The target is a DUF3892 domain-containing protein from Nannocystis.

Target sequence: MIEKLPPGTFDRMSLYYITHATTESGAVTKLKASQDVRTALGQVMTKADMIRLLEHGHHGAETWHAGKSAPVRVIDGRYLRSDANDTRADNLGDLPPV

Starting antibody Fv, numbered sequentially along each chain: VH: EVQLQQSGPELVQPGASVKISCKTSGYTFTDRAIHWVKQSHGKSLEWIGGISPYFDTISYKQSFKDKATLTVDKSSSTAYMELNSLTSEDSAVYYCATGRLNYWGQGTLVTVSA VL: DILLTQSPAILSVSPGERVSFSCRASQSVRAYLHWFQQRINGSPRLLIEYASFLESGIPSRFSGSGSGTDFTLTINSVESEDIADYYCQQFFGNGYTFGSGTKLEIK

Folding the sequences together gives this model.
Amino acid sequence: MIEKLPPGTFDRMSLYYITHATTESGAVTKLKASQDVRTALGQVMTKADMIRLLEHGHHGAETWHAGKSAPVRVIDGRYLRSDANDTRADNLGDLPPV
Amino acid sequence: EVQLQQSGPELVQPGASVKISCKTSGYTFTDRAIHWVKQSHGKSLEWIGGISPYFDTISYKQSFKDKATLTVDKSSSTAYMELNSLTSEDSAVYYCATGRLNYWGQGTLVTVSA
Amino acid sequence: DILLTQSPAILSVSPGERVSFSCRASQSVRAYLHWFQQRINGSPRLLIEYASFLESGIPSRFSGSGSGTDFTLTINSVESEDIADYYCQQFFGNGYTFGSGTKLEIK
């Protein structure tokens, strides 16, 4: 179930911390992301939703696990990765499932 | 293959307006924002603004808010930038680009002559 | 606005030399910095995204490093095709801004 996506704008950076990811058949199917890792409140969204945020506005994303973060980038408009590898597959590291 | 094809060069008089087109292909038009960038001769690049055809939002760098107007036509997968009240300071190459500036058009030269 | 200052304005090197381009931000942009190449009469070309991630199709002699305010683009062994202007660009603050640019010349 996906909560309302914020409107994309170029006026203000919106940084999301991805704290959870569910993988099915080797692909990320849903994520939990929050603008503040100190709260229990996060948005569950699809991979496609996150890619749309990253491609449309002043949005950034980072993985967040055990106090460490890494930037997340979009590969070929279809995959999310937090490592330096350009493989056409998702990799968000060792995040717990949603 | 993502491609952005811009309209051809413009030679215009001071005080006139010009509308530059940026036709996209190779992706679903609403999946990525379109940005516009100015480059005066021999100078650096300057972001003008961006438009999201998915969120229907527009943002301008403050110095361009009264100069540029960004629009899209979703049915033709085309973005437009109109520059008004042209002066010699507006003479430049103008680029469109997608996403996080990862695909660029070929540029449109605008020359404002006396 | 976040200002990006690139130095030097011109680098002149011989083929095969290692060259580094400097970009300094007026405030932290974390890792949200891209590097672009622009050959004469060409459009800008994305080389490095997120400070250090090499774009697909870009030769491995290019690399990027840095975070926060100080960033470096490096070409390990310059080739004649690398003659171009190089720009850094931030996308962390309000709006995007580009650096002043560094022209690479080959002796």

All the structures and outcomes here come from computational predictions of the interface, not from measurements.

## Design 1

What does VL p.Gly93Ala, in CDR-L3, do to the starting design?

The ranking is essentially unchanged, so the starting design remains the current lead. Glycine only grazes target His58, and alanine makes no steady contact, so the added methyl group seems to offer nothing.

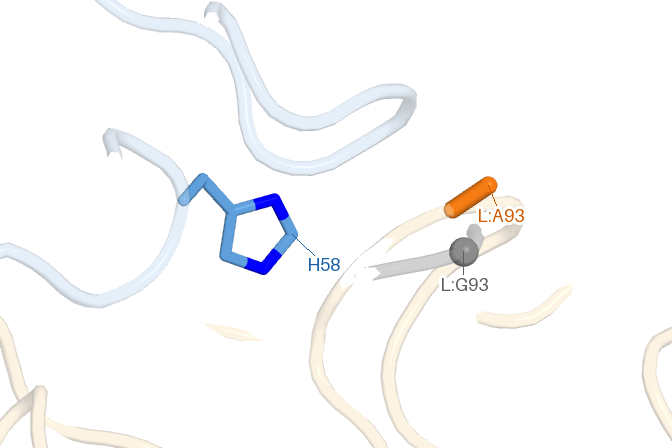
VL p.Gly93Ala near target His58, with the old side chain gray, the new one orange and target residues blue. Each close-up shows one of several predicted models, with close polar atoms joined by dashes; the discussion ignores those that don't recur across predictions.

## Design 2

How does VL p.Phe91Trp, also in CDR-L3, fare?

It is expected to help and becomes the current lead. Phenylalanine merely brushes target Met13 and His58, whereas tryptophan packs against both and reaches His59 and Gly60. The larger ring probably fills spare room, outweighing a lost salt bridge between VL Glu49 and target Arg73.

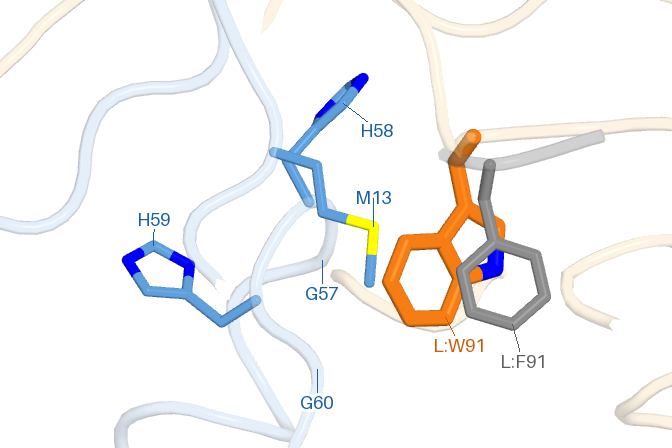
VL p.Phe91Trp with target Met13 and Gly57 through Gly60.

## Design 3

What follows from VH p.Thr30Ile (CDR-H1), VH p.Phe55Tyr (CDR-H2) and VL p.Trp91Phe?

The design ranks lower. VH position 30 stays marginal, while VH Tyr55 keeps target Pro7 and His56 but loses Leu53. VL Phe91 gives up packing on target His58, His59 and Gly60. Undoing the previous gain probably contributes, though the VH mutations may too.

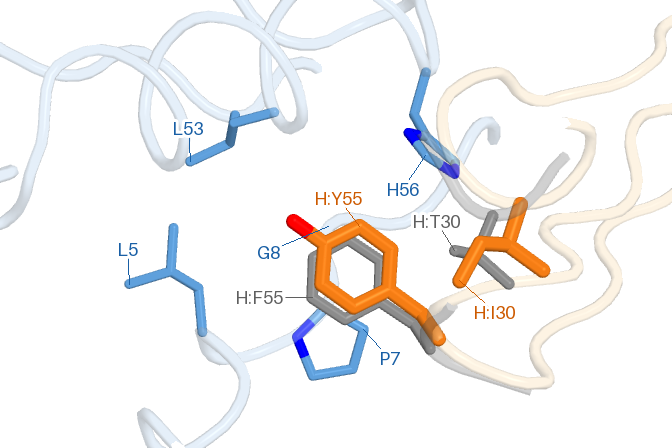
VH p.Phe55Tyr and p.Thr30Ile with target Leu5, Pro7, Gly8, Leu53 and His56.

## Design 4

What happens with VH p.Phe55Val, VH p.Gly99Pro (CDR-H3) and VL p.Gly95Pro (CDR-L3)?

The predicted loss is large, and no reliable binding pose emerges. In the current lead, VH Phe55 rests on target Pro7, Leu53 and His56, VH Gly99 skirts target Glu55 through Gly57, and VL Gly95 makes a backbone hydrogen bond to target His58. A smaller side chain or proline's rigid backbone could be responsible.

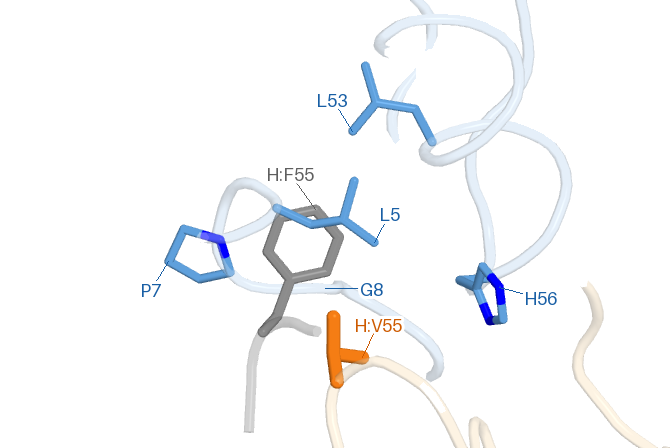
VH p.Phe55Val with target Leu5, Pro7, Gly8, Leu53 and His56.

## Design 5

How do VL p.Glu49Arg (framework) and VL p.Phe92Leu (CDR-L3) compare with the current lead?

The calculation disfavors them. VL Glu49 has no steady contact in the current lead; arginine gains a salt bridge to target Asp86 but sits near the likewise positive target Arg73. VL Leu92 loses phenylalanine's packing on target Met13. Repulsion, lost packing or both may outweigh the bridge.

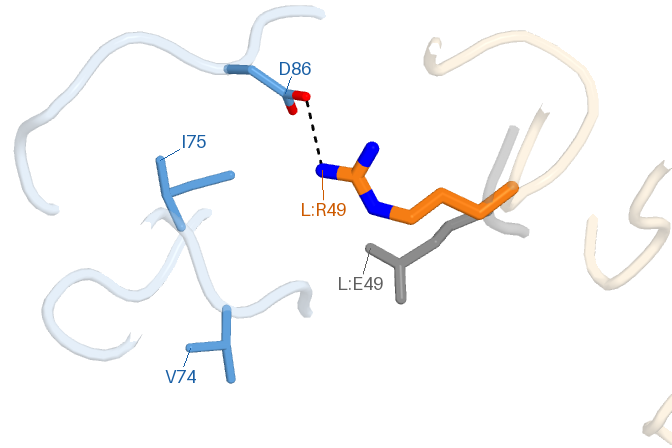
VL p.Glu49Arg with target Val74, Ile75 and Asp86.

## Design 6

What comes of VH p.Ser52Asn and VH p.Thr57Ile in CDR-H2, plus VL p.Phe53Arg in CDR-L2?

They rank far lower, and the model cannot place the antibody with confidence. In the current lead, VH Ser52 hydrogen-bonds to target His56, VH Thr57 to the backbone of target Gly8, and VL Phe53 packs on target Arg73 and Ala84. Losing the hydroxyls or bringing positive charge near Arg73 might explain the drop.

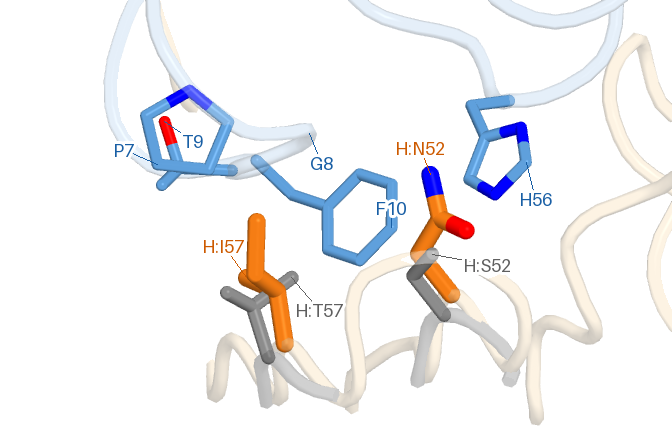
VH p.Thr57Ile and p.Ser52Asn, laid onto the earlier design's pose, with target Pro7 through Phe10 and His56.

## Design 7

What is the effect of VH p.Thr57Leu with VL p.Phe53Ser?

The pair is expected to hurt badly. VH Leu57 trades the hydrogen bond to target Gly8 for packing on Pro7. VL Ser53 still touches target Arg73 and adds a hydrogen bond there, but loses Ala84. The new contacts appear to be poor substitutes, though neither mutation is isolated.

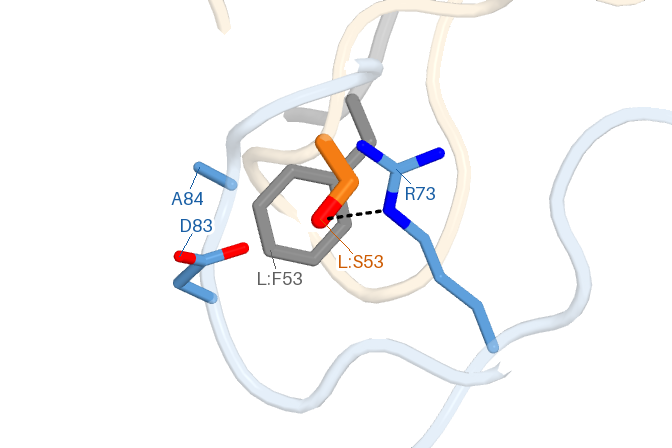
VL p.Phe53Ser with target Arg73, Asp83 and Ala84.

## Design 8

Where does VH p.Tyr54Trp (CDR-H2) with VL p.Phe53Trp rank?

It ranks higher, and both mutations enter the current lead. VH Trp54 packs on target Arg52, as tyrosine does. VL Trp53 keeps target Arg73 and Ala84 and spreads onto Pro71, Ser82 and Asp83, while VL Glu49 regains its salt bridge to Arg73. Broad aromatic rings pair well with arginine, and the wider coverage may explain the gain, but credit cannot be divided.

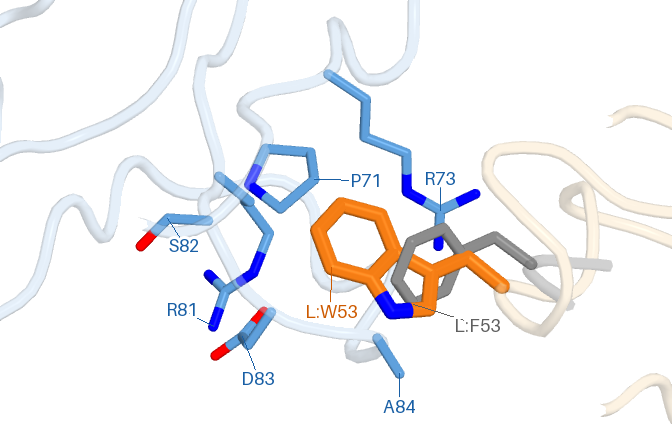
VL p.Phe53Trp with target Pro71, Arg73 and Arg81 through Ala84.

## Design 9

What do VH p.Ala33Ser (CDR-H1) and VH p.Trp54Phe do?

They make no clear difference, and the current lead stands. VH Ser33 retains packing on target Phe10 and His56 and adds a hydrogen bond to the His56 backbone. VH Phe54 still meets target Arg52, while VH Thr57 loses its bond to target Gly8. Both substitutions may be tolerated, or their effects may cancel.

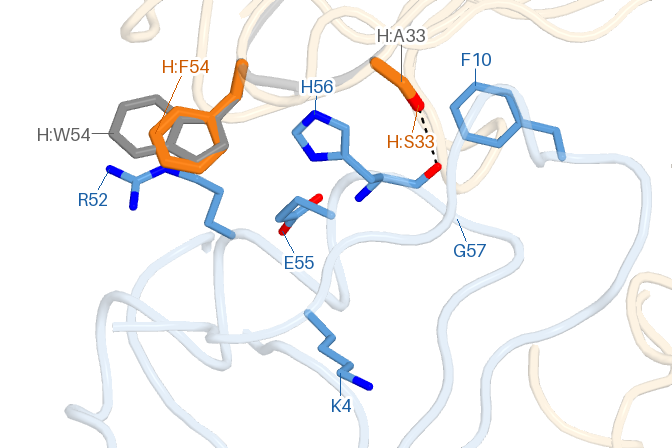
VH p.Ala33Ser and p.Trp54Phe with target Lys4, Phe10, Arg52 and Glu55 through Gly57.

## Design 10

How does the calculation treat VH p.Ala33Leu, VL p.Tyr32Lys (CDR-L1) and VL p.Gly95Ser?

It strongly disfavors them and finds no dependable pose. VH Ala33 lies against target Phe10 and His56, where leucine may not fit. VL Tyr32 packs on target Met13 and hydrogen-bonds to Glu62, a dual role lysine may not fill. VL Gly95 has only glancing contacts. The cause remains uncertain.

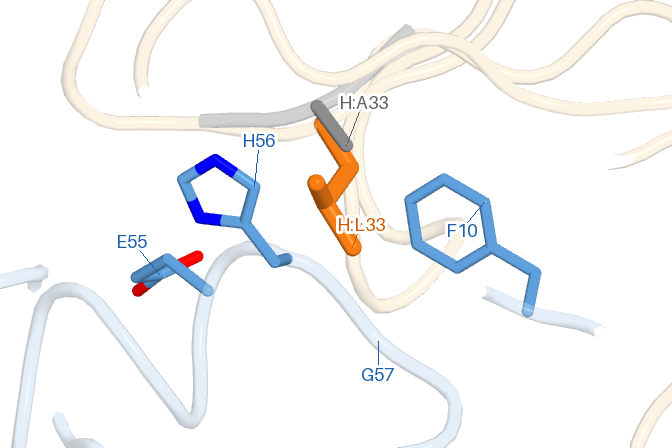
VH p.Ala33Leu, laid onto the earlier design's pose, with target Phe10 and Glu55 through Gly57.

## Design 11

What results from VH p.Arg100Lys (CDR-H3), VL p.Ala31Ser (CDR-L1) and VL p.Glu55Ala (CDR-L2)?

The result is a predicted gain, and all three join the current lead. VH Arg100 packs on target Leu54 and Glu55 and forms a salt bridge with the latter. Lysine instead hydrogen-bonds to the target backbone at Leu54, Gly57 and His59, where its compact amino group may suit the carbonyl oxygens.

The backbone of VH Thr30 through Arg32 also gains bonds to target His56. VL positions 31 and 55 remain at the fringe, near target Pro71 and Arg73 respectively. Lysine is therefore a plausible cause, though it is not tested alone.

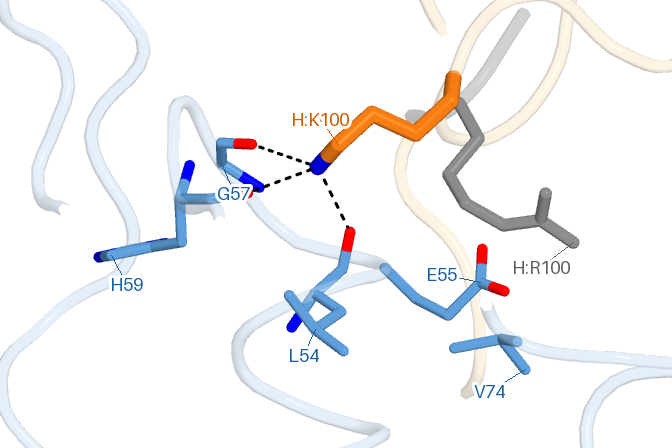
VH p.Arg100Lys with target Leu54, Glu55, Gly57, His59 and Val74.

## Design 12

What does VL p.Trp53Val do by itself?

It is expected to hurt greatly. Valine keeps target Arg73 but loses Pro71 and Ser82 through Ala84, suggesting that hydrophobic character is insufficient without reach. CDR-H1 also exchanges its backbone bonds to target His56 for salt bridges to target Arg52 and Glu55.

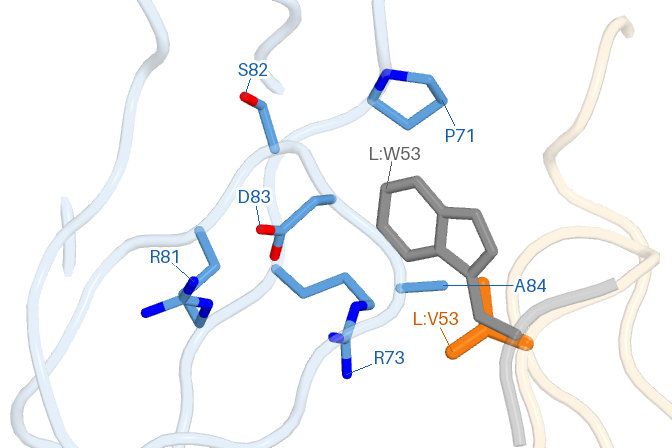
VL p.Trp53Val with target Pro71, Arg73 and Arg81 through Ala84.

## Design 13

And what about VL p.Trp53Ser?

This also ranks far lower. Serine touches and hydrogen-bonds to target Arg73 but leaves the rest of tryptophan's patch uncovered, and CDR-H1 contacts shift as with valine. Polar or not, a small side chain seems unable to replace the ring.

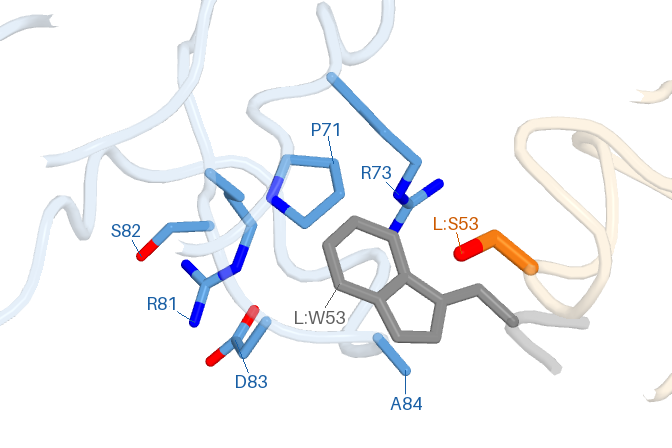
VL p.Trp53Ser with target Pro71, Arg73 and Arg81 through Ala84.

## Design 14

How do VH p.Arg32Met (CDR-H1), VL p.Tyr32Met and VL p.Ser56Asn (CDR-L2) fare?

They bring a steep predicted loss. VH Met32 keeps the backbone bond to target His56 but loses contact with Glu55. VL Met32 still packs on target Met13 but lacks tyrosine's hydroxyl for Glu62. VL position 56 only skims target Asp86 either way. Removing polar partners from the target's glutamates may be the cost.

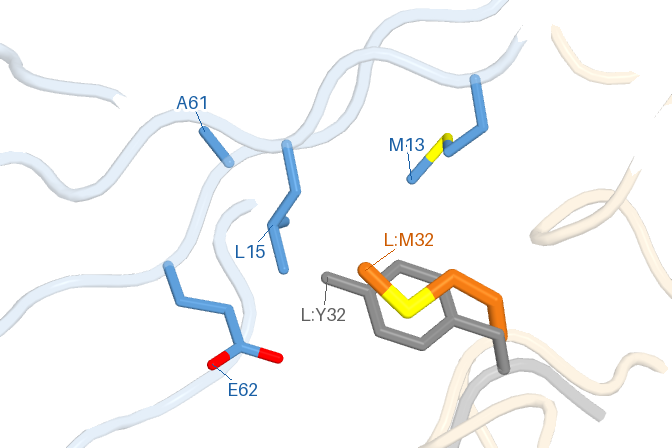
VL p.Tyr32Met with target Met13, Leu15, Ala61 and Glu62.

## Design 15

What follows from VH p.Ala33Pro with VH p.Phe55Ser?

The design falls far below the current lead. VH Pro33 packs on target Phe10, Glu55 and His56 but, having no amide hydrogen, loses alanine's backbone bond to Glu55. VH Phe55 covers target Leu5, Pro7, Gly8, Arg52 and His56, whereas serine just grazes Pro7. Both losses could matter.

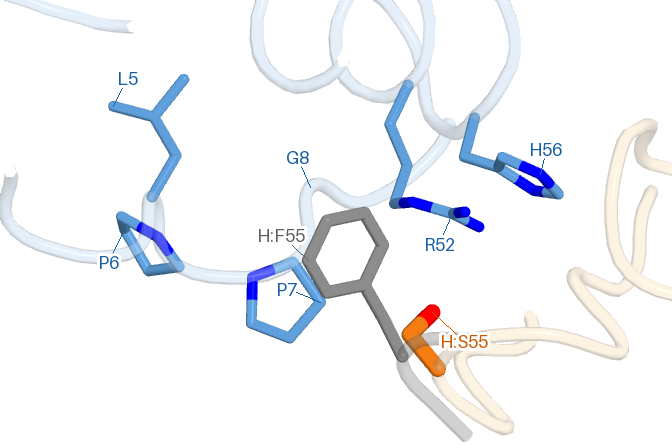
VH p.Phe55Ser with target Leu5 through Gly8, Arg52 and His56.

## Design 16

What is the effect of VL p.Trp91Thr alone?

It ranks lower. Tryptophan packs on target Met13 and Gly60 and makes a backbone hydrogen bond to His58; threonine scarcely reaches Met13 or His58. As in the comparison with phenylalanine, this site appears to reward the larger side chain.

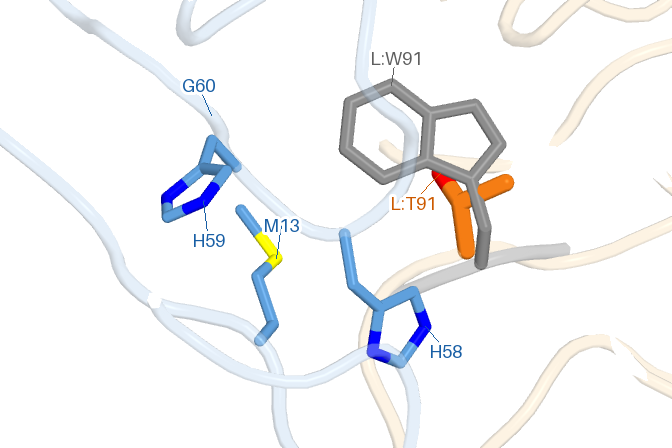
VL p.Trp91Thr with target Met13 and His58 through Gly60.

## Design 17

What happens with VH p.Arg32Lys, VH p.Thr57Phe and VL p.Ala55Tyr?

The calculation heavily disfavors them. VH Lys32 gains a salt bridge to target Glu55 but loses the backbone bond to His56. VH Phe57 swaps the hydrogen bond to target Gly8 for packing on Pro7 and Phe10, and VL Tyr55 finds no steady partner. Lost hydrogen bonds may contribute, but the contacts do not clearly explain so large a drop.

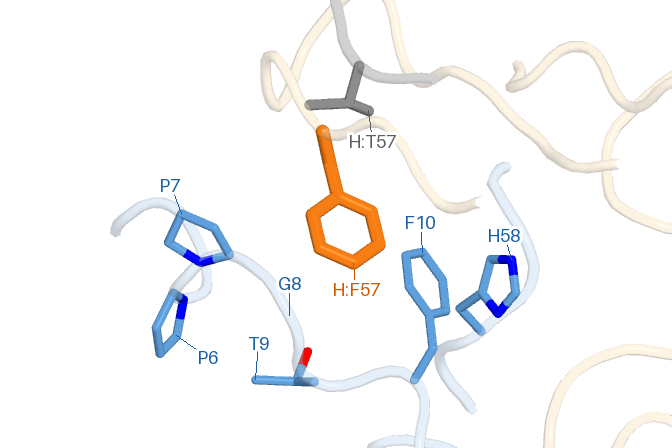
VH p.Thr57Phe with target Pro6 through Phe10 and His58.

## Design 18

How do VH p.Ser59Ile (CDR-H2) and VL p.Tyr96Phe (CDR-L3) compare with the current lead?

They are expected to hurt. VH Ile59 keeps packing on target Phe10 and adds His58, but loses serine's hydrogen bond to the Phe10 backbone. VL Phe96 meets target His58 as tyrosine does. VH Phe55 also loses target Pro7 and Gly8, so added bulk may disturb CDR-H2, though neither mutation is isolated.

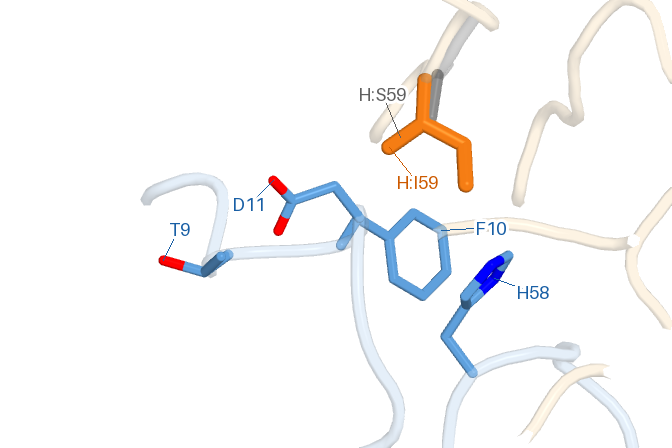
VH p.Ser59Ile with target Thr9, Phe10, Asp11 and His58.

## What the predictions favor

Design 11 is the best overall, ranking far above the start with a confidently predicted interface. It carries VH p.Tyr54Trp and p.Arg100Lys, and VL p.Ala31Ser, p.Phe53Trp, p.Glu55Ala and p.Phe91Trp.

Final sequence: VH: EVQLQQSGPELVQPGASVKISCKTSGYTFTDRAIHWVKQSHGKSLEWIGGISPWFDTISYKQSFKDKATLTVDKSSSTAYMELNSLTSEDSAVYYCATGKLNYWGQGTLVTVSA VL: DILLTQSPAILSVSPGERVSFSCRASQSVRSYLHWFQQRINGSPRLLIEYASWLASGIPSRFSGSGSGTDFTLTINSVESEDIADYYCQQWFGNGYTFGSGTKLEIK

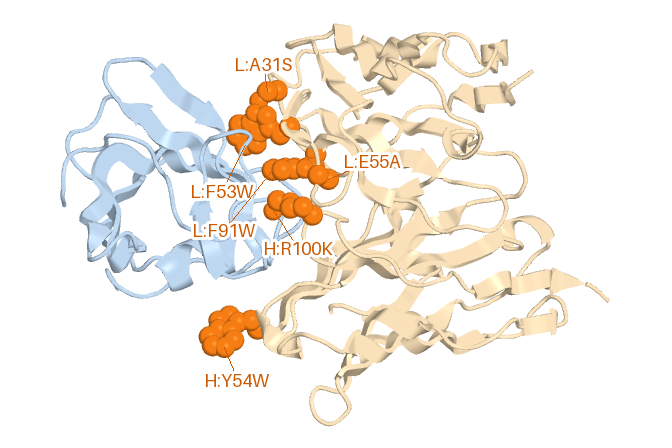
The whole final complex, with the target pale blue, the binder pale orange and side chains that differ from the start as orange spheres.

The predictions most clearly favor tryptophan at VL 91, against target Met13 and His58 through Gly60, and at VL 53, across target Pro71, Arg73 and Ser82 through Ala84. Single mutations support both, and shrinking either is disfavored.

Other preferences are inferred from combined mutations. In VH, they point to phenylalanine at 55 against target Pro7 and His56, an aromatic ring at 54 against target Arg52, and lysine at 100 for the target backbone around Gly57. Small residues suit VH 33, beside target Phe10, and hydroxyls suit VH 52, 57 and 59, which bond to target His56, Gly8 and Phe10. VH Arg32 beside target Glu55, VL Tyr32 beside target Glu62 and VL Phe92 on target Met13 also look worth keeping.

The predictions argue against positive charge near target Arg73, proline in the contacting loops, and hydrophobic replacements for side chains that hydrogen-bond to this target.